# Reading a basic, aromatic binding face: lessons from redesigning a minibinder

Some protein surfaces ask for one kind of chemistry. This one asks for three at once. The target is a bacterial PilZ domain-containing protein, and the face used here has exposed strand edges whose backbone groups want hydrogen-bonding partners. It also has a greasy patch rich in aromatic rings, and a fringe of lysines and arginines. A binder has to pair with the strands, bury oily side chains against the rings, and set negative charges near the positive ones, all with a single small surface.

No binding was measured here: the structures and the outcomes alike come from a structure prediction model.

Target, PilZ domain-containing protein: MPKPKRIPPYPNSIGKSGSLTTIDGDYGFTIADKIVRPQTGMPEKLLCLQRIEFEDGKKELRLAYFIIGKKPKRRGKWVWGQYCTFIPPKDFKALVLEAQKRRWI

Starting binder, a 93-residue minibinder: GLHLQFSFDSEDNAKKFHKEIKKLRKEIREKYGLSNAEVLFTPFDFEDKPSAPIFVLFEDEDGSISEEATEEIIKRAEALVAKYDDADMDVHQ

The predicted pose of the binder on its target:
């Protein structure tokens, strides 16, 4: 394990509202709930599976992550890792079941 | 595709930037005929202070984007970011 690092309190997005703009329109959403897990062997990376509720009633999942910023303005603060996509829960389940069938997990 | 990530300490600044980057998204998509151009605004709290990341994606049908479009997007995005003293921009392909 590399040298110890300070791990700040986990970020909280539950109850926050955001939006997604696409070629098909603007879609508002609320982050309704989350499951978080520090990455095995890398406590400075926080994995986050979010339950998203869109304004039109659709519910989706978002698998994302936070990392500790290294740039001066963000040093020591949680920041989003990279862009992540939304996925319908049924499709997420199907992918996970197939991965189990293939013994990837 | 071309991915941009913007980070702000101020939710007010992020909201102002959000309007500006959505306008740029529309202009770039129309100018270059891109098949996909997305803006995602997804705030969170850190140590009781808001943080407001904005993600932007530009790409064509095959997941590519021209060098000309890339250069214009980065130049204009940097100019927008420069208006805010709490903003950072990250670029990924």
């Amino acid at each position: 394990m590399p040298k110890p690092k300070r791990i700040p309190p986990y970020p909280n997005s539950i109850g926050k509202s955001g939006s997604l703009t696409t070629i098909d329109g603007d879609y508002g959403f609320t982050i309704a709930d989350k499951i978080v897990r520090p990455q095995t062997g890398m406590p400075e990376k926080l994995l986050c599976l979010q339950r998203i509720e869109f304004e039109d009633g659709k519910k989706e999942l978002r698998l994302a992550y936070f990392i500790i910023g290294k740039k001066p303005k963000r040093r020591g603060k949680w920041v989003w890792g990279q862009y992540c996509t939304f996925i319908p829960p049924k499709d997420f389940k199907a992918l996970v079941l197939e991965a189990q069938k293939r013994r990837w997990i | 595709g071309l991915h941009l990530q913007f980070s702000f300490d101020s939710e007010d600044n992020a909201k102002k930037f959000h309007k500006e980057i959505k306008k740029l998204r529309k202009e770039i998509r129309e100018k270059y005929g891109l098949s996909n151009a997305e803006v995602l605004f997804t705030p969170f709290d850190f140590e009781d202070k808001p943080s407001a990341p904005i993600f932007v994606l530009f790409e064509d049908e095959d997941g590519s984007i021209s060098e000309e479009a890339t250069e214009e997007i980065i130049k204009r995005a940097e100019a927008l970011v420069a208006k805010y003293d709490d903003a950072d921009m990250d670029v990924h392909q």

In the starting model, the binder's V39 and F41 pair backbone to backbone with the target's T21 and S19. Binder L40 and F44 reach the greasy patch, L40 against L20, F29, Y83 and F86, and F44 against P11, S13, F66 and W80. Around the edge, binder acids D9, D45, D88 and D90 form salt bridges with target K16, K71, R74 and K77, while binder K22 pairs with the target's one nearby acid, D26.

Each variant below is compared with the parent, meaning the best design so far.

## Q5H + S7E + E47G

What happens when two positions on the binder's first strand and one in a loop change together? Predicted binding is weaker, so the starting design remains the parent. In the parent, the Q5 side chain hydrogen-bonds to the backbone of target W80; H5 only grazes W80 and G81. E47 rests on target P9, while G47, with no side chain, has just a slight touch on Y10. E7 does what S7 did, with a backbone hydrogen bond to R74 and contact with its side chain. The likelier costs are therefore at 5 and 47, though the trial can't separate them.

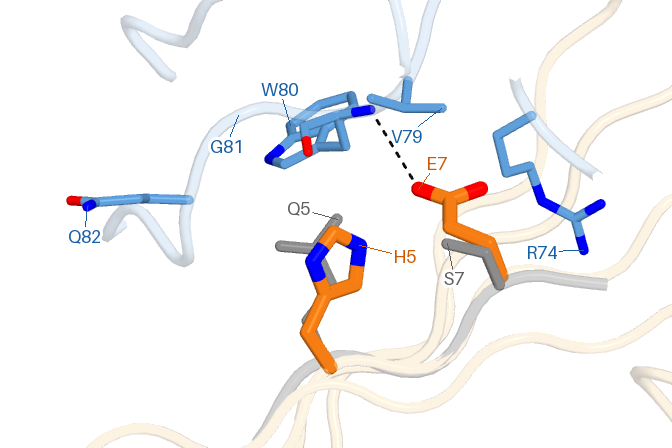
Close-up of S7E and Q5H near target R74, W80 and Q82, with the old side chains in gray, the new ones in orange and the target's residues in blue. Throughout, dashed lines are the polar contacts of just the one model drawn; only those that persist from model to model count as bonds in the text.

## Q5M + F55Y + D88E

Can three positions take close relatives, or at least a different way of touching the same neighbor? This variant ranks about level with the parent, which stays in place. M5 gives up the hydrogen bond to the W80 backbone but lies against W80 instead. Y55 keeps the contacts of F55 with W80 and Y83 and loses the one with Q82. E88 holds the salt bridge to R74 and still touches K73. The even result plausibly reflects how much is conserved: an acid stays an acid, and an aromatic ring stays aromatic.

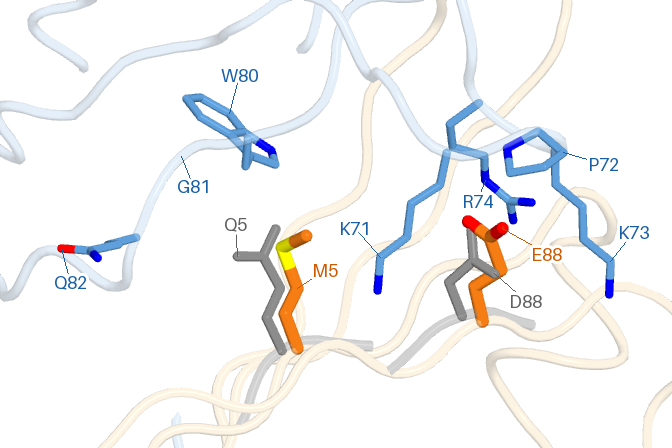
Close-up of D88E and Q5M, with target K71, K73, R74 and W80 among the residues drawn.

## N36Q + E38P + D45L

How much do the second and third strands tolerate? This variant ranks far worse, and the parent is kept. N36 has only a light touch on target I23, but E38 contacts T22 and hydrogen-bonds to Y83, and D45 pairs with the backbone of N12 while its acid bridges to K16. The model can't place the variant reliably, so its new contacts can't be read. One likely cost is D45L, which swaps a negative charge facing a lysine for an oily side chain, but the mutations were not tested apart.

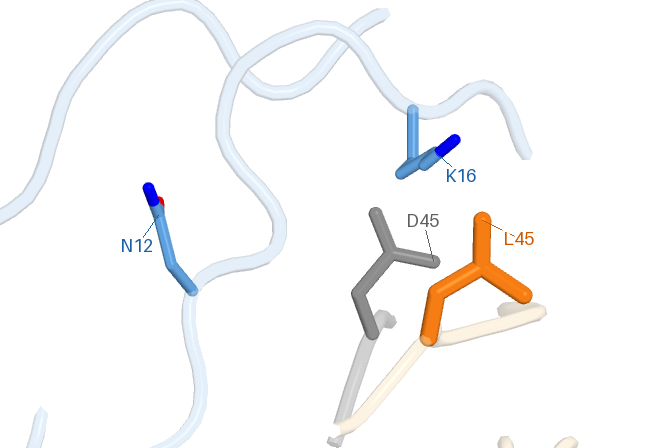
Close-up of D45L beside target N12 and K16.

## F46L + F55Y

What if one aromatic on the third strand becomes aliphatic while another, on the fourth, gains a hydroxyl? The prediction puts this variant roughly even with the parent, which is retained. F46 lies against target P8, K77 and W78; L46 has no lasting contact there. Y55 gives up W80 but keeps Q82 and Y83, and its side chain hydrogen-bonds to the backbone of G81. Nearby, D45 loses its salt bridge with K16 and T42 its hydrogen bond to R62. The new polar contact at 55 may offset some of these losses.

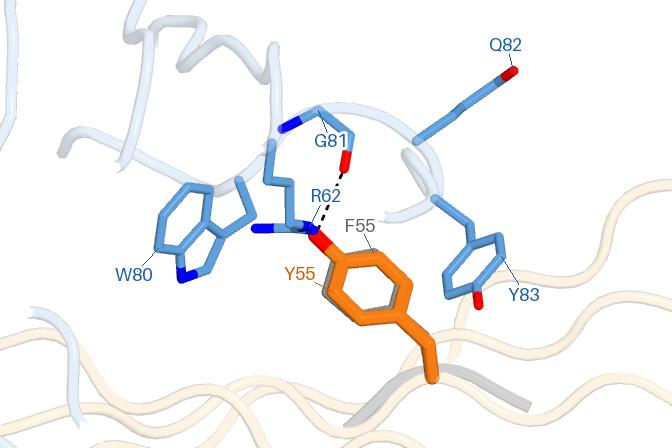
Close-up of F55Y, with target W80, G81, Q82 and Y83 among the residues drawn.

## F44K

Can a lysine replace the phenylalanine that sits among P11, S13, F66 and W80 of the target? Predicted binding is much weaker, and the parent keeps F44. K44 has only slight contact with S13 and K16, so the hold on F66 and W80 is gone. The binder's D45 also loses its salt bridge with K16, and D9 loses the one with K77. Since this is a single mutation, the drop belongs to it. The probable reason is that a charged side chain is a poor substitute for a greasy ring in a greasy patch.

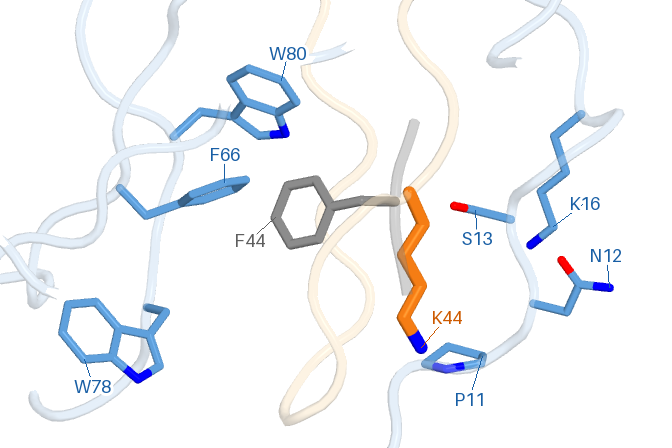
Close-up of F44K, with target P11, S13, K16, F66 and W80 among the residues drawn.

## P43Y

Does the loop residue P43, resting on target S17, do better as a large aromatic? The variant comes out behind in the prediction, so P43 stays. Y43 moves its contact to K16, and its neighbors shift: F44 loses P11, and F46 loses P8 and K77. A new hydrogen bond from H92 to Q82 doesn't make up the difference. The bigger side chain may be disturbing the phenylalanines beside it.

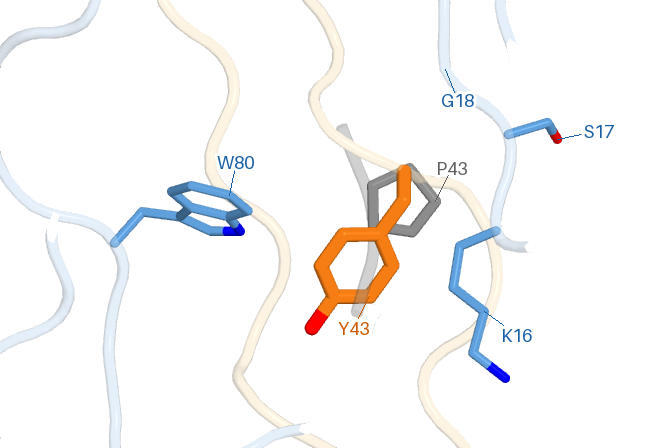
Close-up of P43Y near target K16, S17 and W80.

## R25N + D88N

What happens when a helix arginine and a fifth-strand aspartate both become asparagine? This one ranks worse than the parent, which carries on unchanged. R25 lies against target T21 and its side chain hydrogen-bonds to the backbone of T22; N25 is too short to keep either contact. D88 touches K73 and R74 and bridges to R74, while N88 holds neither. Losing the negative charge at 88, next to two positive residues, is a likely part of the cost, but the pair can't be untangled here.

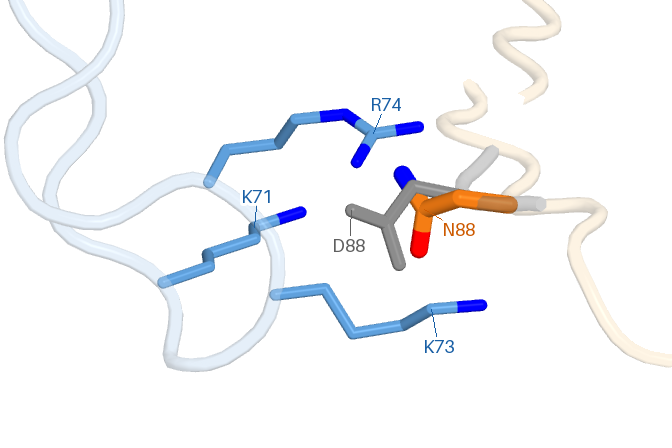
Close-up of D88N near target K71, K73 and R74.

## F46H + F55M

Can the two phenylalanines at 46 and 55 give way to a polar ring and a flexible thioether? Predicted binding is stronger, and this variant becomes the new parent, with both mutations carried forward. H46 keeps all the contacts of F46 with P8, K77 and W78, and its side chain adds a hydrogen bond to the backbone of W78. M55 stays against W80 and Q82 but leaves Y83. Elsewhere, E11 picks up a salt bridge with K16 while D9 loses K77. The added polar contact at 46 is a reasonable explanation, though M55 may share the credit.

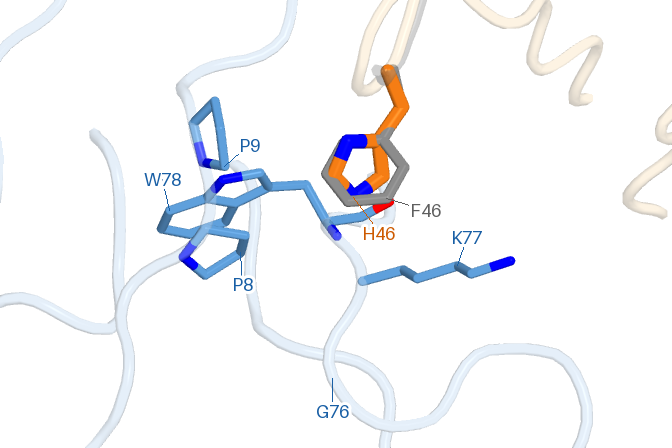
Close-up of F46H near target P8, K77 and W78.

## Q5M + R25T + A37I

With H46 and M55 now in the parent, how do three changes across the first strand, the helix and the second strand fare? There is no real change in predicted rank, and the parent stays. M5 again swaps the hydrogen bond to the W80 backbone for contact with W80, this time with Q82 as well. T25 loses touch with T21 and T22. I37 is larger than A37 and settles against T22 and I23, where alanine made only light contact. The gains and losses may simply balance.

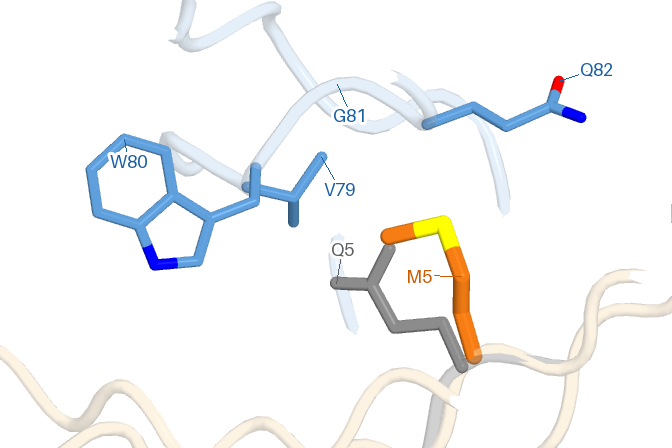
Close-up of Q5M near target W80, G81 and Q82.

## L40I + D86N

Does it matter which aliphatic sits at position 40, if the loop residue D86 changes too? The variant falls far behind the parent, so L40 and D86 are kept. L40 touches target L20, F29 and F86; I40 keeps only L20. N86 gains a backbone hydrogen bond to R74, but H46 loses its bond to the W78 backbone and M55 loses W80. Leucine and isoleucine are equally oily and equal in size, so the difference in shape is the natural suspect, with D86N not ruled out.

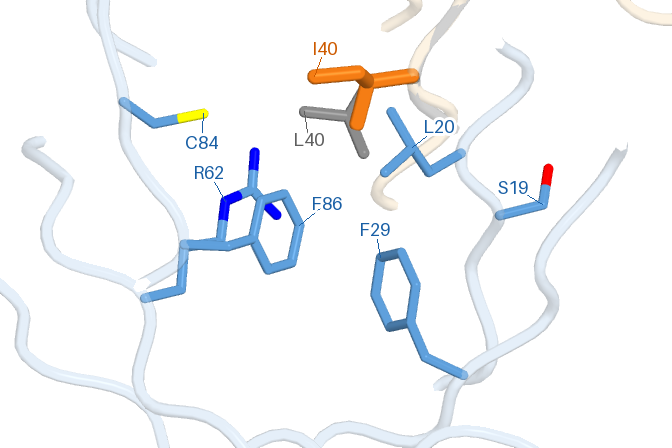
Close-up of L40I, with target L20, F29 and F86 among the residues drawn.

## P43Q

If position 43 takes a polar, flexible side chain, does the loop hold on better? Q43 ranks below the parent, and proline remains. On paper the mutation gains contacts: a backbone hydrogen bond to target S13, a side-chain bond to the backbone of S17, and continued contact with K16. Against that, E11 loses its salt bridge with K16, and H3 lets go of Q82. The contacts don't really explain this result, and the extra hydrogen bonds are evidently not enough in the prediction.

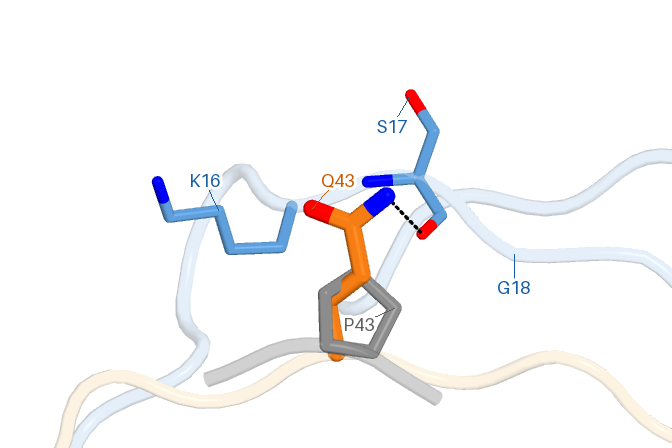
Close-up of P43Q near target K16, S17 and G18.

## H18Q + K22E

What if the helix presents a glutamine at 18 and an acid at 22? Predicted binding is weaker, and the parent holds its place. Q18 still hydrogen-bonds to target S19, just as H18 does. K22 bridges to D26 and lies against T21, while E22 has only a hydrogen bond to T21. The charge reversal is the likelier culprit, since it puts a negative side chain near a negative target residue.

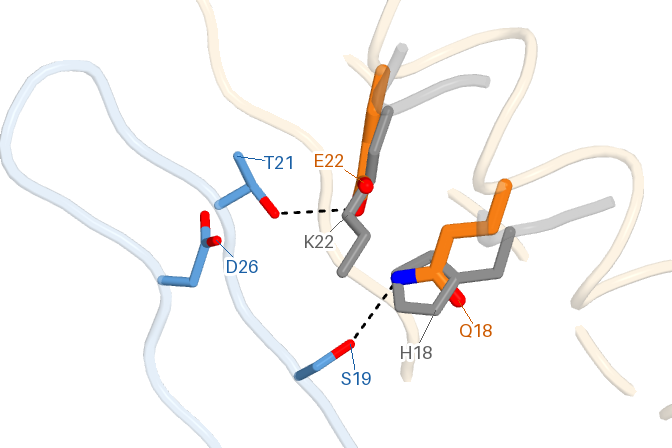
Close-up of K22E and H18Q near target S19, T21 and D26.

## A87V

Is there room for a slightly larger side chain at position 87, on the fifth strand? The variant ranks about the same as the parent, which is kept. A87 hydrogen-bonds to target K73 through its own backbone; V87 retains only a light touch on K73. The prediction seems to put little weight on that one bond.

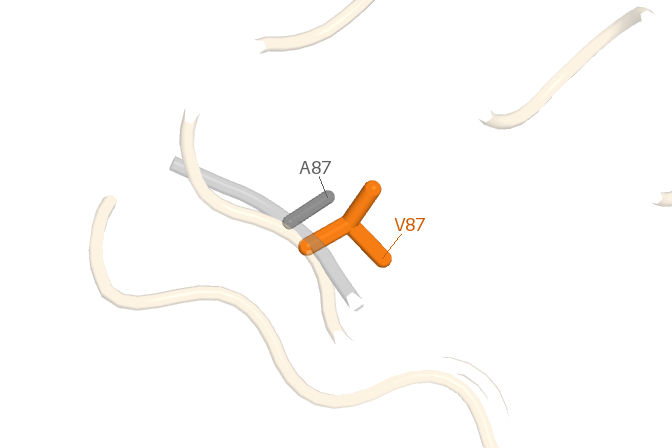
Close-up of A87V, with no target residue close enough to be drawn.

## R25P

What does a proline do in the middle of the binder's first helix? It ranks worse, so R25 stays. The arginine's contact with T21 and its bond to the T22 backbone both vanish. That can't be the full story, because T25 lost the same contacts in a variant that stayed level. Proline fits poorly within a helix, which may add to the cost.

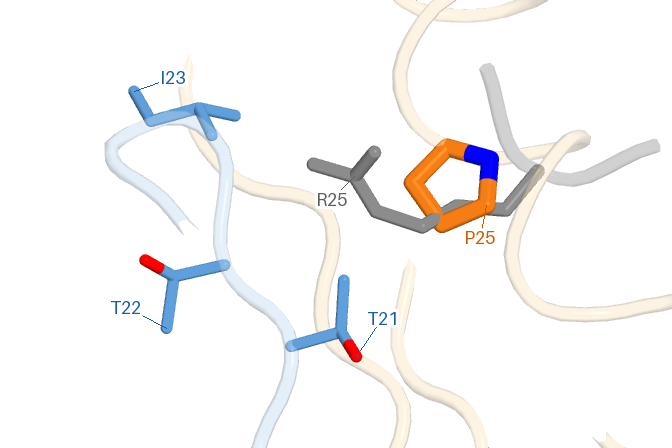
Close-up of R25P near target T21, T22 and I23.

## A37G + E47T + D90N

How does the parent respond to three trims, on the second strand, in a loop and on the fifth strand? It responds badly: this variant ranks far lower and is dropped. G37 keeps the light contacts of A37. T47 has a weaker hold on P9 than E47. N90 still touches and hydrogen-bonds to K71, but the salt bridge is gone. Loss of that charge is the clearest chemical cost, yet the contacts don't account for so large a drop.

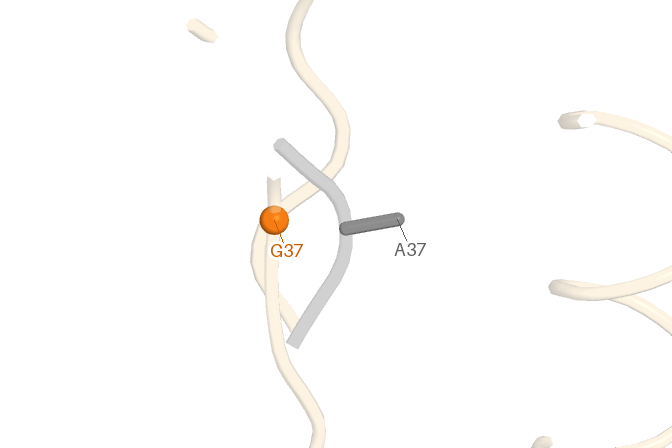
Close-up of A37G, with no target residue close enough to be drawn.

## E11N

Is the salt bridge between binder E11 and target K16 worth keeping? The variant without it comes out ahead in the prediction, and N11 joins H46 and M55 in the new parent. N11 makes no lasting contact with the target. T42 gains a hydrogen bond to R62, but H3 loses Q82 and K22 loses T21. Contacts alone would not have predicted this gain, and they don't explain it.

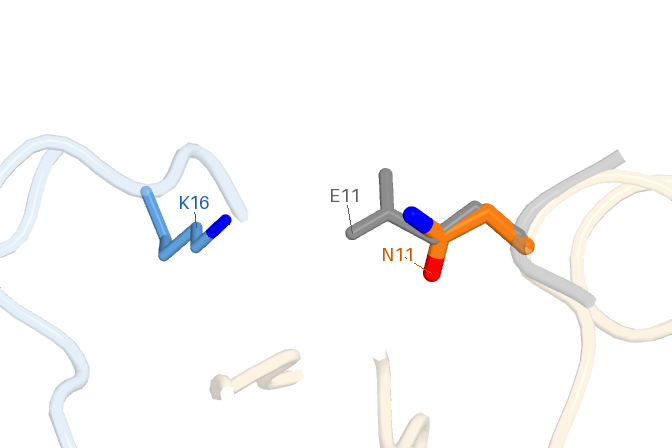
Close-up of E11N near target K16.

## N11E + H46Q + A87W

What if glutamate returns at 11, while 46 becomes glutamine and 87 becomes tryptophan? This variant ranks higher than the parent and replaces it, with all three mutations carried forward. E11 regains its salt bridge with K16. Q46 stays against K77 and W78, and its side chain hydrogen-bonds to the W78 backbone, a bond H46 lacks in this parent. W87 keeps the backbone hydrogen bond to K73, with no contact listed for its large ring. The polar contact at 46 is a plausible contributor, but the three can't be ranked against one another.

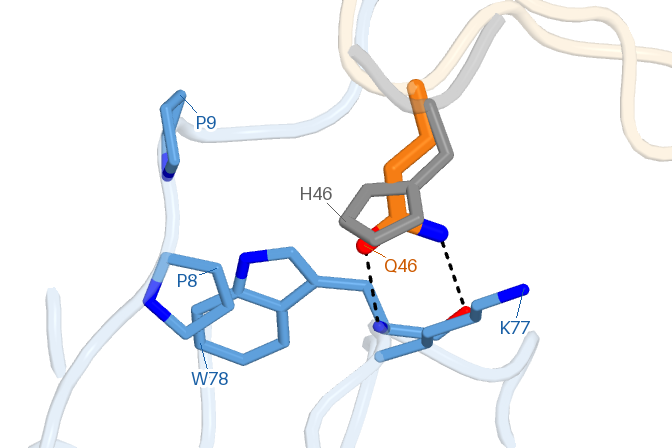
Close-up of H46Q near target P8, K77 and W78.

## V39A + F44E + D88L

Can the second, third and fifth strands each take a different kind of side chain? Predicted binding is far weaker, and the parent stands. A39 keeps the backbone pairing with T21. E44 touches S13 and hydrogen-bonds to W80 but gives up P11 and F66. L88 lies against K71 and R74 without the salt bridge D88 makes to K71. An acid in the greasy patch is a likely cause, in line with the result for K44, and the charge lost at 88 may add to it.

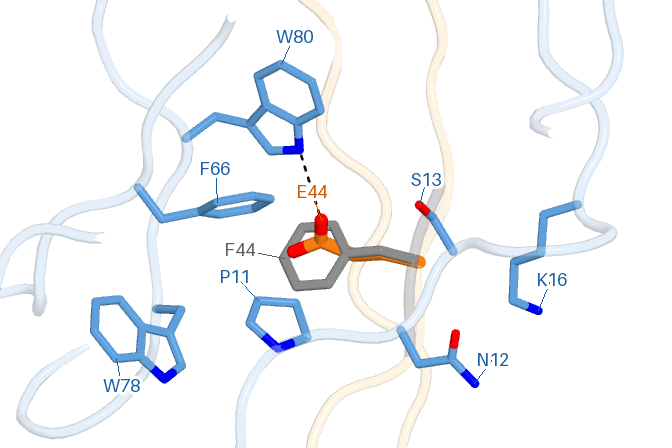
Close-up of F44E, with target P11, S13, F66 and W80 among the residues drawn.

## The best design

The best design is the N11E + H46Q + A87W variant. It differs from the start at three positions, F46Q, F55M and A87W, and its predicted binding is far stronger. The model places its interface with confidence.

Final binder: GLHLQFSFDSEDNAKKFHKEIKKLRKEIREKYGLSNAEVLFTPFDQEDKPSAPIMVLFEDEDGSISEEATEEIIKRAEALVAKYDDWDMDVHQ

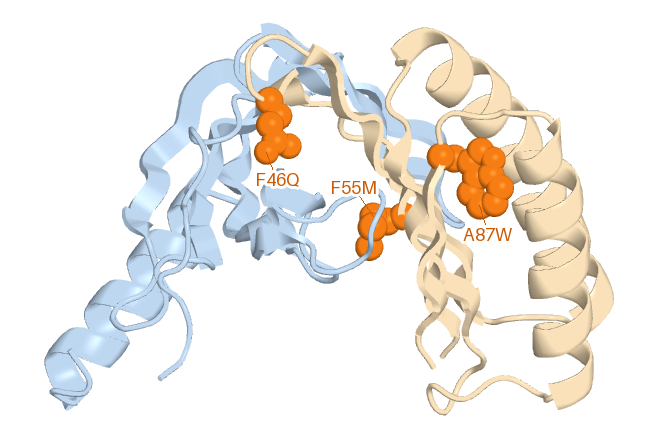
The whole final complex, with the target in pale blue, the binder in pale orange and the side chains that differ from the start as orange spheres.

## What this target wants from a binder

The predictions favor an oily core first. Position 44 should be a large greasy aromatic against P11, S13 and F66: lysine alone is very costly there, and glutamate appears in another steep drop. Position 40 seems to want leucine, reaching L20, F29 and F86, though isoleucine was tested only alongside D86N.

Around that core, charge should complement the target. Acids suit positions 45, 88 and 90, facing K16, K71, K73 and R74. At 88, glutamate sits in a variant that holds level, while asparagine and leucine sit in variants that fall. Position 22 favors a positive charge near D26. These lessons come from combined mutations, so they are leanings. The E11 salt bridge is a warning against counting charges: removing it helps in one parent, and restoring it is part of a later gain.

Position 46 favors a polar side chain that can lie along K77 and W78 and hydrogen-bond to the W78 backbone, as histidine and glutamine do in the variants that gain. Methionine at 55, against W80 and Q82, arrived with one of those gains. Proline is the best choice tried at 43, where tyrosine and glutamine each rank worse alone.

Some places are more forgiving. Methionine at 5 twice leaves the rank level in combinations, and valine at 87 does so alone. Tryptophan at 87 belongs to the best design, but its own share is unknown. Position 25 accepts threonine in one combination but not proline.

What to avoid, then, is charge in the greasy patch, loss of acids beside the lysines and arginine, and proline within the helix. A longer list of hydrogen bonds is no guarantee either, as P43Q shows.